Mutating a minibinder against a VCBS repeat-containing protein

A phenylalanine follows an asparagine and a proline in one loop of the target, a VCBS repeat-containing protein from Cytophagales, shown here possibly as a single domain. The binder has 63 residues and two helices. Nothing was tested in the laboratory: all structures and effects on binding are computed.

Target sequence: MKTRTTILILTIATITCWGQTNEQKEKEDRLQFVFDSNLPDDLYDFYNQEKIRTSYKVDQDLNPFYLRGDFDGDKKIDYALAVIESTTDKKGILIYHPVTKKYFLAGAGKAIPNGHGDDYSWMDGWEVSDERTVEQGVTNLKPPKLIGEAILIQKLESSSGLIYWDGKEYRWYQQGD

Starting binder: NDDDEEDRRLIDEMIALLRRLRELRRRAARNGDSEENDRQQDEVQRQLNRAWQEYRRRIRRRQ

Predicted complex (target, then binder):
Amino acid sequence: MKTRTTILILTIATITCWGQTNEQKEKEDRLQFVFDSNLPDDLYDFYNQEKIRTSYKVDQDLNPFYLRGDFDGDKKIDYALAVIESTTDKKGILIYHPVTKKYFLAGAGKAIPNGHGDDYSWMDGWEVSDERTVEQGVTNLKPPKLIGEAILIQKLESSSGLIYWDGKEYRWYQQGD
Amino acid sequence: NDDDEEDRRLIDEMIALLRRLRELRRRAARNGDSEENDRQQDEVQRQLNRAWQEYRRRIRRRQ
Repeated sequence: MKTRTTILILTIATITCWGQTNEQKEKEDRLQFVFDSNLPDDLYDFYNQEKIRTSYKVDQDLNPFYLRGDFDGDKKIDYALAVIESTTDKKGILIYHPVTKKYFLAGAGKAIPNGHGDDYSWMDGWEVSDERTVEQGVTNLKPPKLIGEAILIQKLESSSGLIYWDGKEYRWYQQGD
Repeated sequence: NDDDEEDRRLIDEMIALLRRLRELRRRAARNGDSEENDRQQDEVQRQLNRAWQEYRRRIRRRQ
């Protein structure tokens, strides 16, 4: 029952053979700690289900790594996680509702109504929208009346849109370009 | 060198912010959600985002 220390020592010895400095490895380990620790417990537990973790990688180049908000309007916190579908490398977001334990995709292999297909590799940034009243966008579609908080998706200096819950599914509303 | 020192400073800052965020999450788990706790979590998250963006800008400049 007292084997933990021995295993750690052996692991360290085998890693040094690739010429990586101790300082660089420490930096990478600390960055991985930042990444892993950022996820709230509900989202972390959801993501680490084998089916989810093997199907989707977290997109480490998008910041923040996740969003929190009331996306479905039930006044409970939901999460959105930036993901890459493992088999296709298509990018998107995974939205998780902890109350119902259901998840939804926009991009990462799933097209949503009025959206930009199933690959969001063009996305440069995202945030929870502050607006409860959506302004008229560049198309002829009427702005939706929001039930919950919307997620703003952006391509920097180009285009933007909202991902929002309509009561049954997530939909896209084009705002710019 | 100076780049390595600034990288360390930014990573230290991000770790400190994450520790604060985790404490706020634990308080919400113990005491229930509150508007003040949510506001504090959002503020800490904004600071973390700024530090991460600065770190990414520094890395891109070196390429």

Each round mutates the best binder so far, called the baseline, and is judged against it. The starting binder has no reliably modelled position on the target.

Round 1. Problem: Would Asp38→Asn help or hurt the predicted interaction? Solution: Neither, really. The mutation removes a negative charge from the binder's second helix, but neither version docks convincingly, so there are no contacts to compare. The baseline stays.

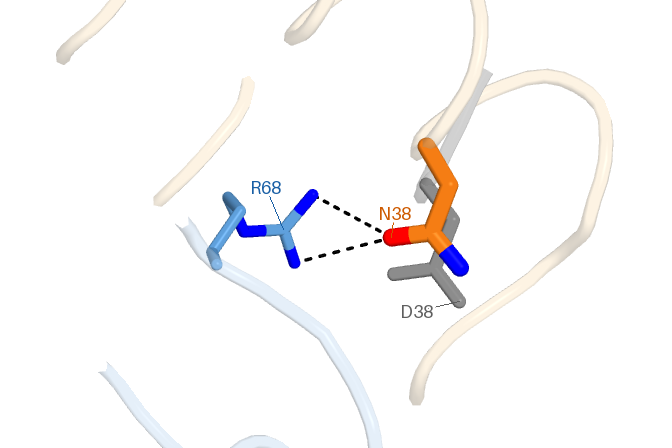
Asp38→Asn near target Arg68, with the old side chain gray, the new one orange and target residues blue. Dashes in these pictures mark polar contacts in a single prediction; the text goes by what most predictions agree on, which may be fewer bonds.

Round 2. Problem: Does Arg25→Glu strengthen the binder's modelled hold? Solution: No, predicted binding gets weaker. This reverses a charge in the first helix, though without a trustworthy pose the cause is unknown. The mutation is dropped.

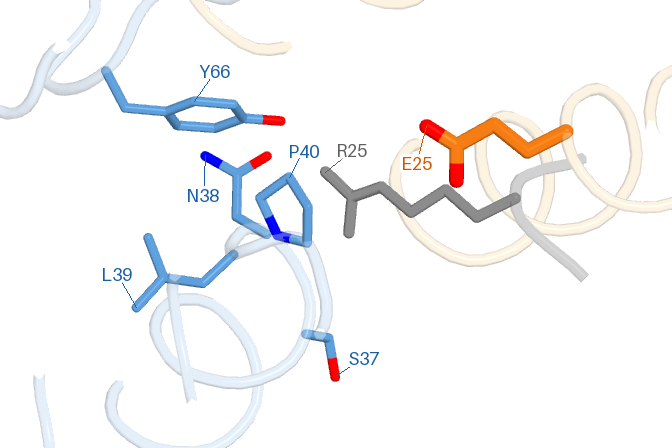
Arg25→Glu with target Asn38, Pro40 and Tyr66.

Round 3. Problem: Would Asp12→Leu/Arg56→Phe disrupt binding? Solution: Yes, the prediction worsens. Each helix trades a charged residue for a hydrophobic one. The pose remains uncertain, neither mutation can be blamed alone, and both are discarded.

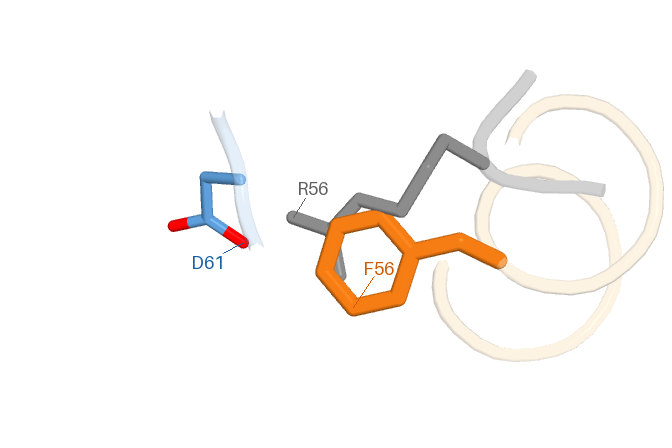
Arg56→Phe with target Asp61.

Round 4. Problem: Would Tyr55→Phe help or hurt? Solution: Neither, by the prediction. This second-helix ring loses its hydroxyl, and the binder still finds no dependable position. Tyrosine stays.

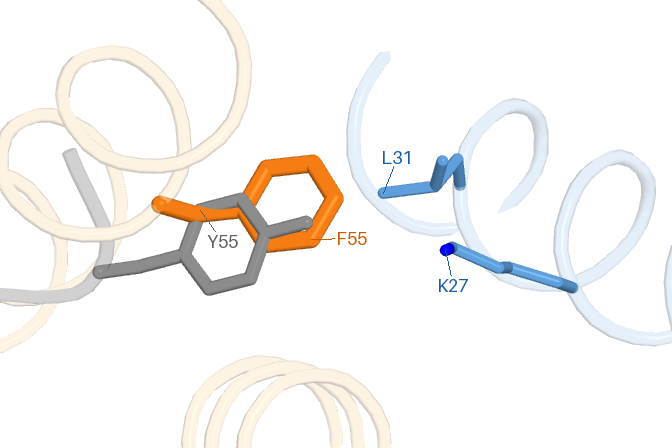
Tyr55→Phe with target Lys27 and Leu31.

Round 5. Problem: Does Ile11→Leu strengthen the hold on the target? Solution: Yes, predicted binding strengthens greatly. A credible pose appears, with first-helix Leu11 against target Lys27, Arg30 and Leu31. Leucine branches farther from the backbone and favors helices more than isoleucine does, which may help it fit these helical target residues. This becomes the baseline.

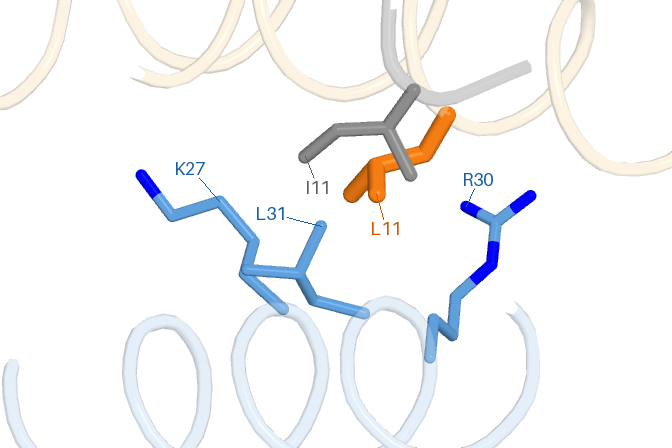
Ile11→Leu with target Lys27, Arg30 and Leu31.

Round 6. Problem: Would Trp52→Asn disrupt binding? Solution: Yes, in the model it does. The second-helix tryptophan lies against target Leu31, Val34, Phe35 and Phe65. Asparagine offers only a hydrogen bond to target Asn63, probably a poor exchange for covering that hydrophobic patch. Tryptophan stays.

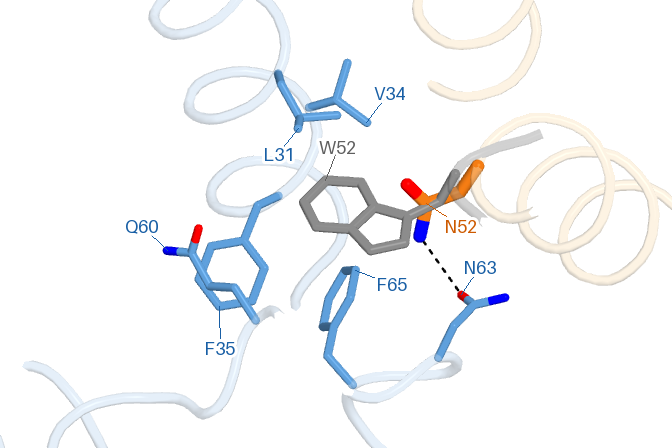
Trp52→Asn with target Leu31, Val34, Phe35, Asn63 and Phe65.

Round 7. Problem: Would Arg27→Glu/Asp33→Arg help or hurt? Solution: Help, as predicted. First-helix position 27 has no lasting target contact either way. Position 33, in the connecting loop, goes from no stable contact to touching target Ile77 and forming a salt bridge with target Glu149, despite the nearby positive charge of target Arg68. That bridge may contribute, but neither mutation is tested alone. Both join the baseline.

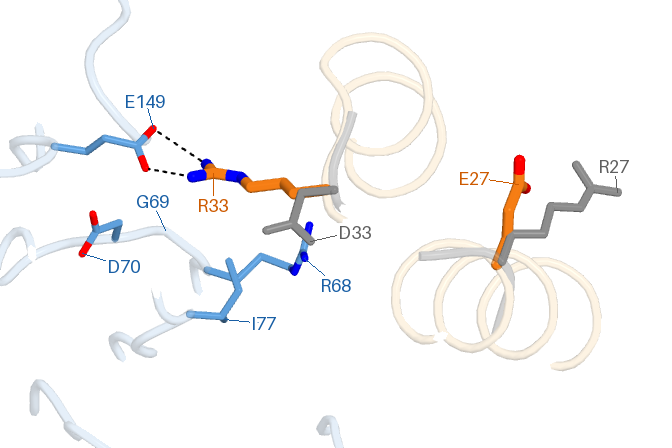
Asp33→Arg and Arg27→Glu with target Arg68, Ile77 and Glu149, the old binder laid onto the new pose.

Round 8. Problem: Does Asp7→Gln/Gln53→Met strengthen the hold? Solution: No, computed binding gets much weaker. In the first helix, position 7's salt bridge to target Lys27 becomes a hydrogen bond. In the second, Gln53 hydrogen-bonds to the backbone of target Gln60 and Leu62, whereas methionine merely rests against target Asp61 and Asn63. Either loss could matter, and the pair is rejected.

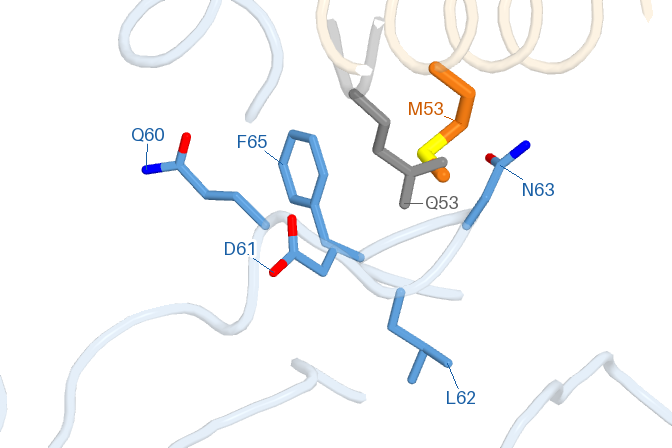
Gln53→Met with target Gln60, Asp61, Leu62 and Asn63.

Round 9. Problem: Would Asn49→Lys/Arg50→Met disrupt binding? Solution: Yes, predicted binding suffers badly. Second-helix Asn49 hydrogen-bonds to target Asn38 and touches target Phe65. Lysine gives up that bond for one to the backbone of target Leu62, lying along target Asn63, Pro64 and Phe65. Position 50 loses only a glancing contact with target Asn63. The mutations' shares cannot be separated, and neither is kept.

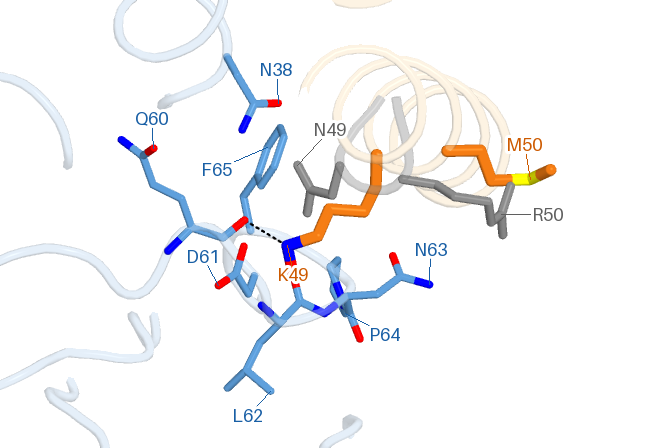
Asn49→Lys and Arg50→Met with target Asn38, Leu62, Asn63 and Phe65.

Round 10. Problem: Would Asn49→Gln help or hurt? Solution: Hurt, according to the model. One carbon longer, glutamine meets target Pro64 and Phe65 and bonds to the latter's backbone. Like lysine, it loses target Asn38, suggesting that asparagine's short reach suits this spot. The baseline stands.

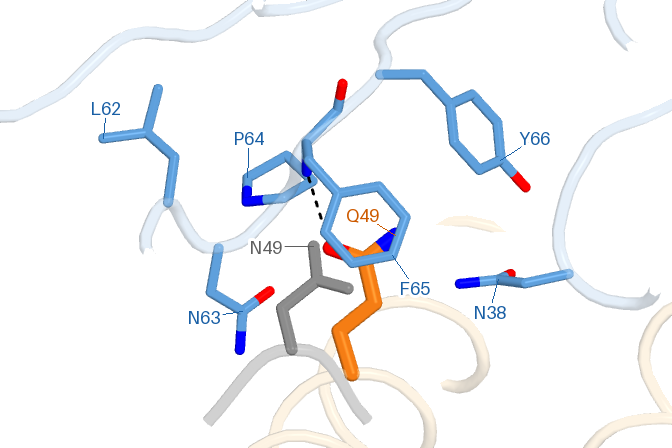
Asn49→Gln with target Asn38, Pro64 and Phe65.

Round 11. Problem: Does Arg56→Tyr strengthen the hold? Solution: No, predicted binding stays roughly where it was. Second-helix Arg56 hydrogen-bonds to target Gln60 and pairs with target Asp61, while tyrosine only grazes target Leu31. The contacts do not explain why this costs so little. Arginine is retained.

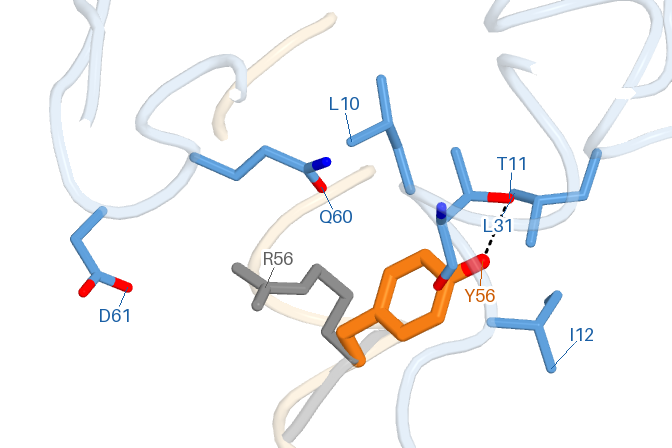
Arg56→Tyr with target Leu31, Gln60 and Asp61.

Round 12. Problem: Would Leu18→Tyr disrupt binding? Solution: Yes, severely in the prediction. First-helix Leu18 sits against target Phe33 and Ser37. Tyrosine keeps the serine but swaps the phenylalanine for target Thr5 and Leu8. Binder Arg8 and Asp12 also lose salt bridges to target Glu23 and Arg30, so the bulkier ring may displace the helix. Leucine stays.

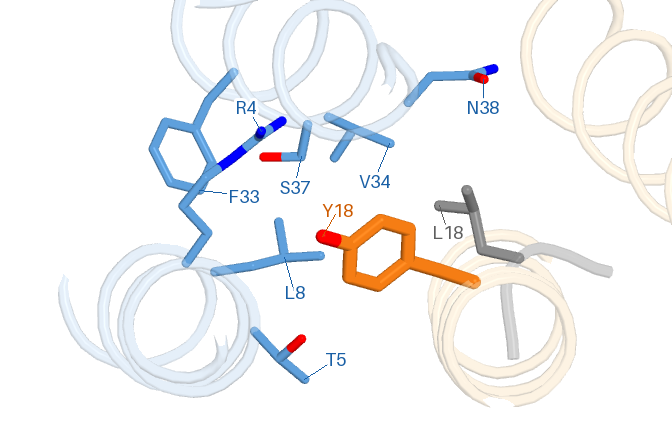
Leu18→Tyr with target Thr5, Leu8, Phe33 and Ser37.

Round 13. Problem: Would Leu48→Ile/Gln63→Ala help or hurt? Solution: Hurt, and the predicted loss is large. Second-helix Leu48 brushes target Val34 and Asn38, isoleucine only the latter. The binder's terminal position 63 has no persistent contact in either form. Such small differences do not account for the result, and both mutations are dropped.

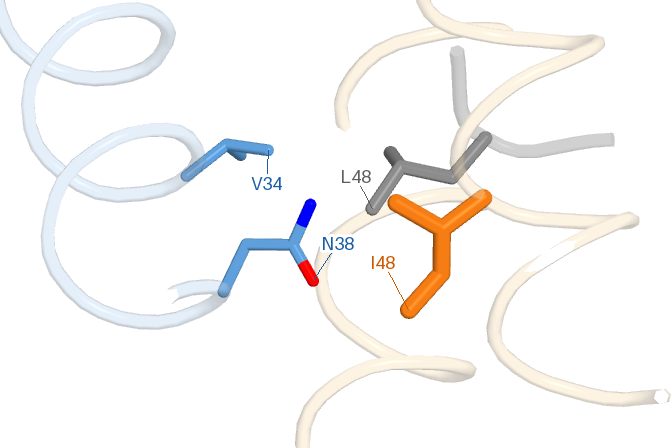
Leu48→Ile with target Val34 and Asn38.

Round 14. Problem: Does Arg46→Ser strengthen the hold? Solution: No, modelled binding weakens sharply. Second-helix Arg46 lies against target Asn63 and hydrogen-bonds to it through its own backbone. Serine does neither, and binder Asn49 loses target Asn38 and Phe65. The long, helix-favoring arginine may steady this stretch, and it is kept.

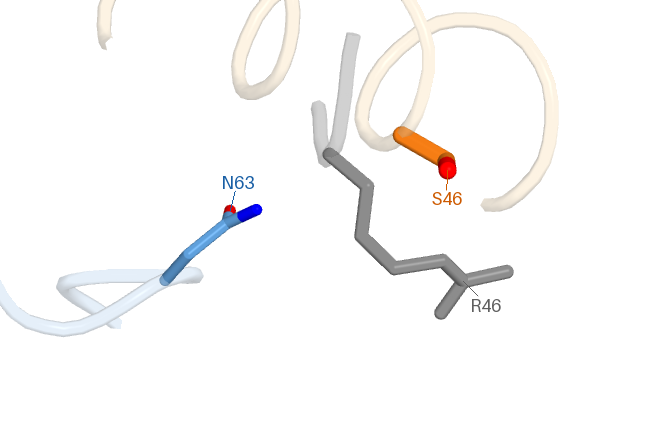
Arg46→Ser with target Asn63.

Round 15. Problem: Would Asp4→Pro disrupt binding? Solution: Yes, it is predicted to. Early in the first helix, Asp4 forms a salt bridge with target Lys27. Proline makes no lasting contact, and binder Arg8, Leu11 and Ile15 each lose one. The missing charge or a stiffer backbone could be responsible. The baseline is unchanged.

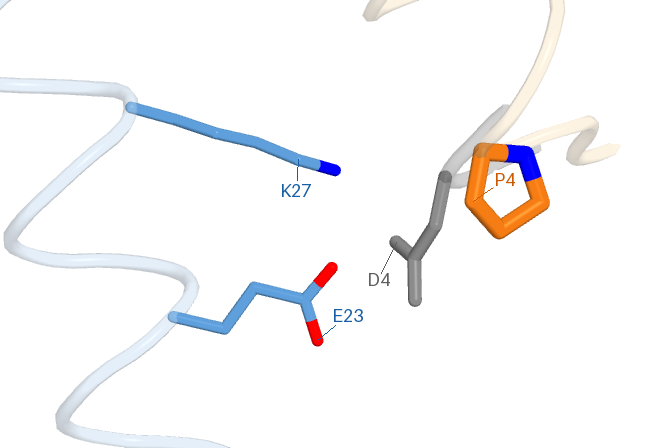
Asp4→Pro with target Glu23 and Lys27.

Round 16. Problem: Would Trp52→Tyr help or hurt? Solution: Hurt, by a wide predicted margin. Tyrosine preserves the contacts with target Leu31 and Phe65 and a hydrogen bond to target Gln60, but misses target Val34 and Phe35. A single ring seems too small to span the patch, so tryptophan stays.

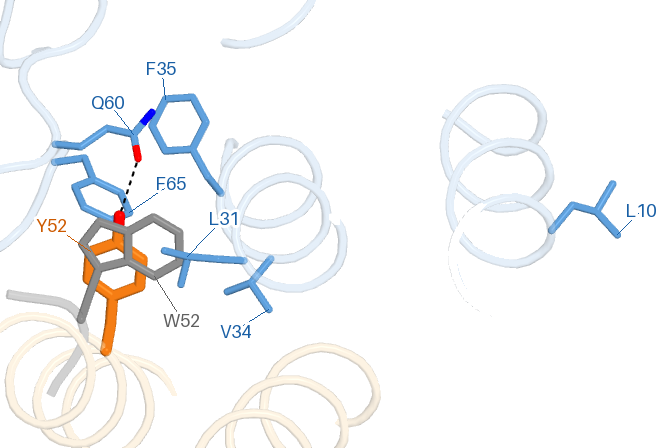
Trp52→Tyr with target Leu31, Val34, Phe35, Gln60 and Phe65.

Round 17. Problem: Does Asp12→Glu strengthen the hold? Solution: Yes, it strengthens predicted binding. Surprisingly, first-helix Asp12 has a salt bridge to target Arg30, while glutamate has no stable partner. Elsewhere, binder Leu18 and Leu48 gain target Asn38, though Leu11 loses target Lys27 and Leu31. The contacts give no clear explanation, but glutamate's greater helix preference may help. This becomes the baseline.

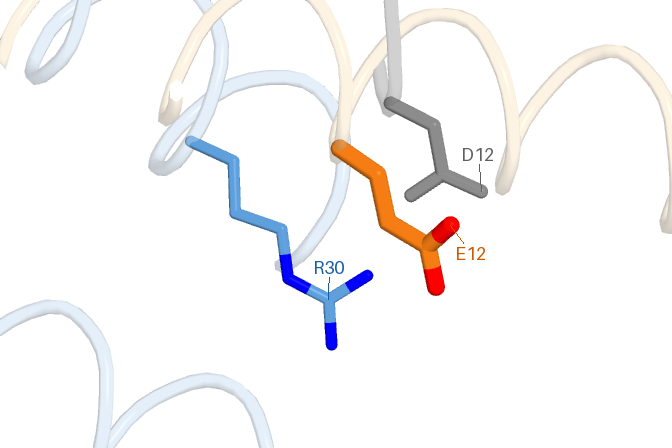
Asp12→Glu with target Arg30.

Round 18. Problem: Would Trp52→Arg disrupt binding? Solution: Yes, computed binding declines. Arginine reaches target Leu31, Val34 and Phe35 and hydrogen-bonds to target Gln60, but loses target Phe65 and tryptophan's bond to the backbone of target Leu31. Like asparagine and tyrosine, it covers only part of the patch, the likely reason it falls short. It is rejected.

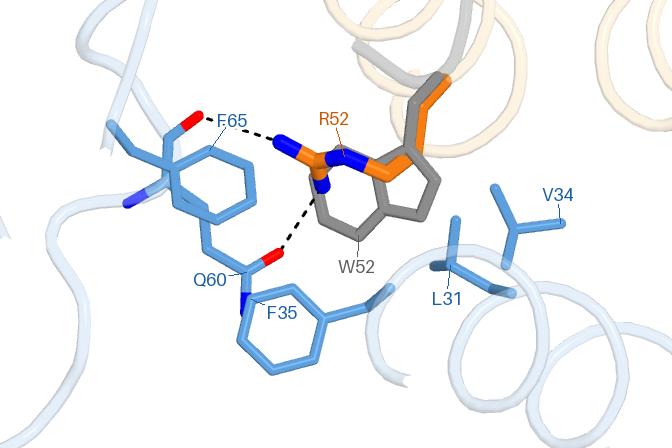
Trp52→Arg with target Leu31, Val34, Phe35, Gln60 and Phe65.

The best design comes from round 17 and carries Ile11→Leu/Asp12→Glu/Arg27→Glu/Asp33→Arg. It is predicted to bind far better than the start, with a confidently modelled interface.

Final binder: NDDDEEDRRLLEEMIALLRRLRELRREAARNGRSEENDRQQDEVQRQLNRAWQEYRRRIRRRQ

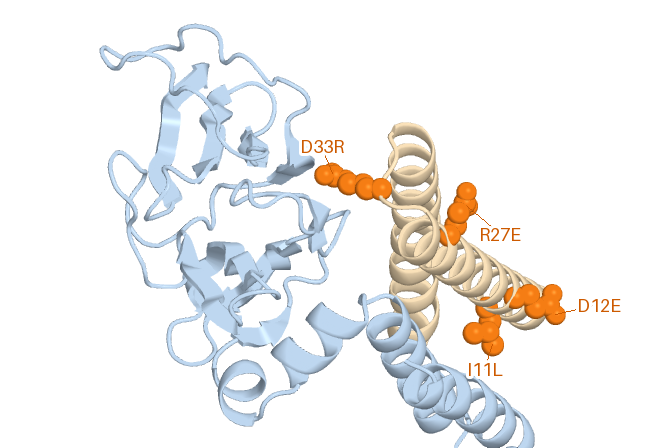
The whole final complex, with the target pale blue, the binder pale orange and side chains that differ from the start as orange spheres.

The predictions favor a binder that covers target Leu31, Val34, Phe35 and Phe65 with one broad side chain, tryptophan at position 52. Along the same target helix, they favor leucine at binder position 11, near target Arg30, and at 18, near target Val34, Ser37 and Asn38.

Around that center, they favor polar residues of suitable length: binder Asn49 for target Asn38, and binder Arg46 beside target Asn63. Binder Gln53 bonding to the target's loop backbone, Asp7 facing target Lys27 and Arg33 facing target Glu149 also look suitable, though each is tested only in a double mutation. Glutamate is preferred to aspartate at binder position 12, while position 56 tolerates tyrosine.

The changes to avoid in the binder, on these predictions, are smaller or charged replacements at 52, longer side chains at 49, a bulky ring at 18, serine at 46 and proline at 4.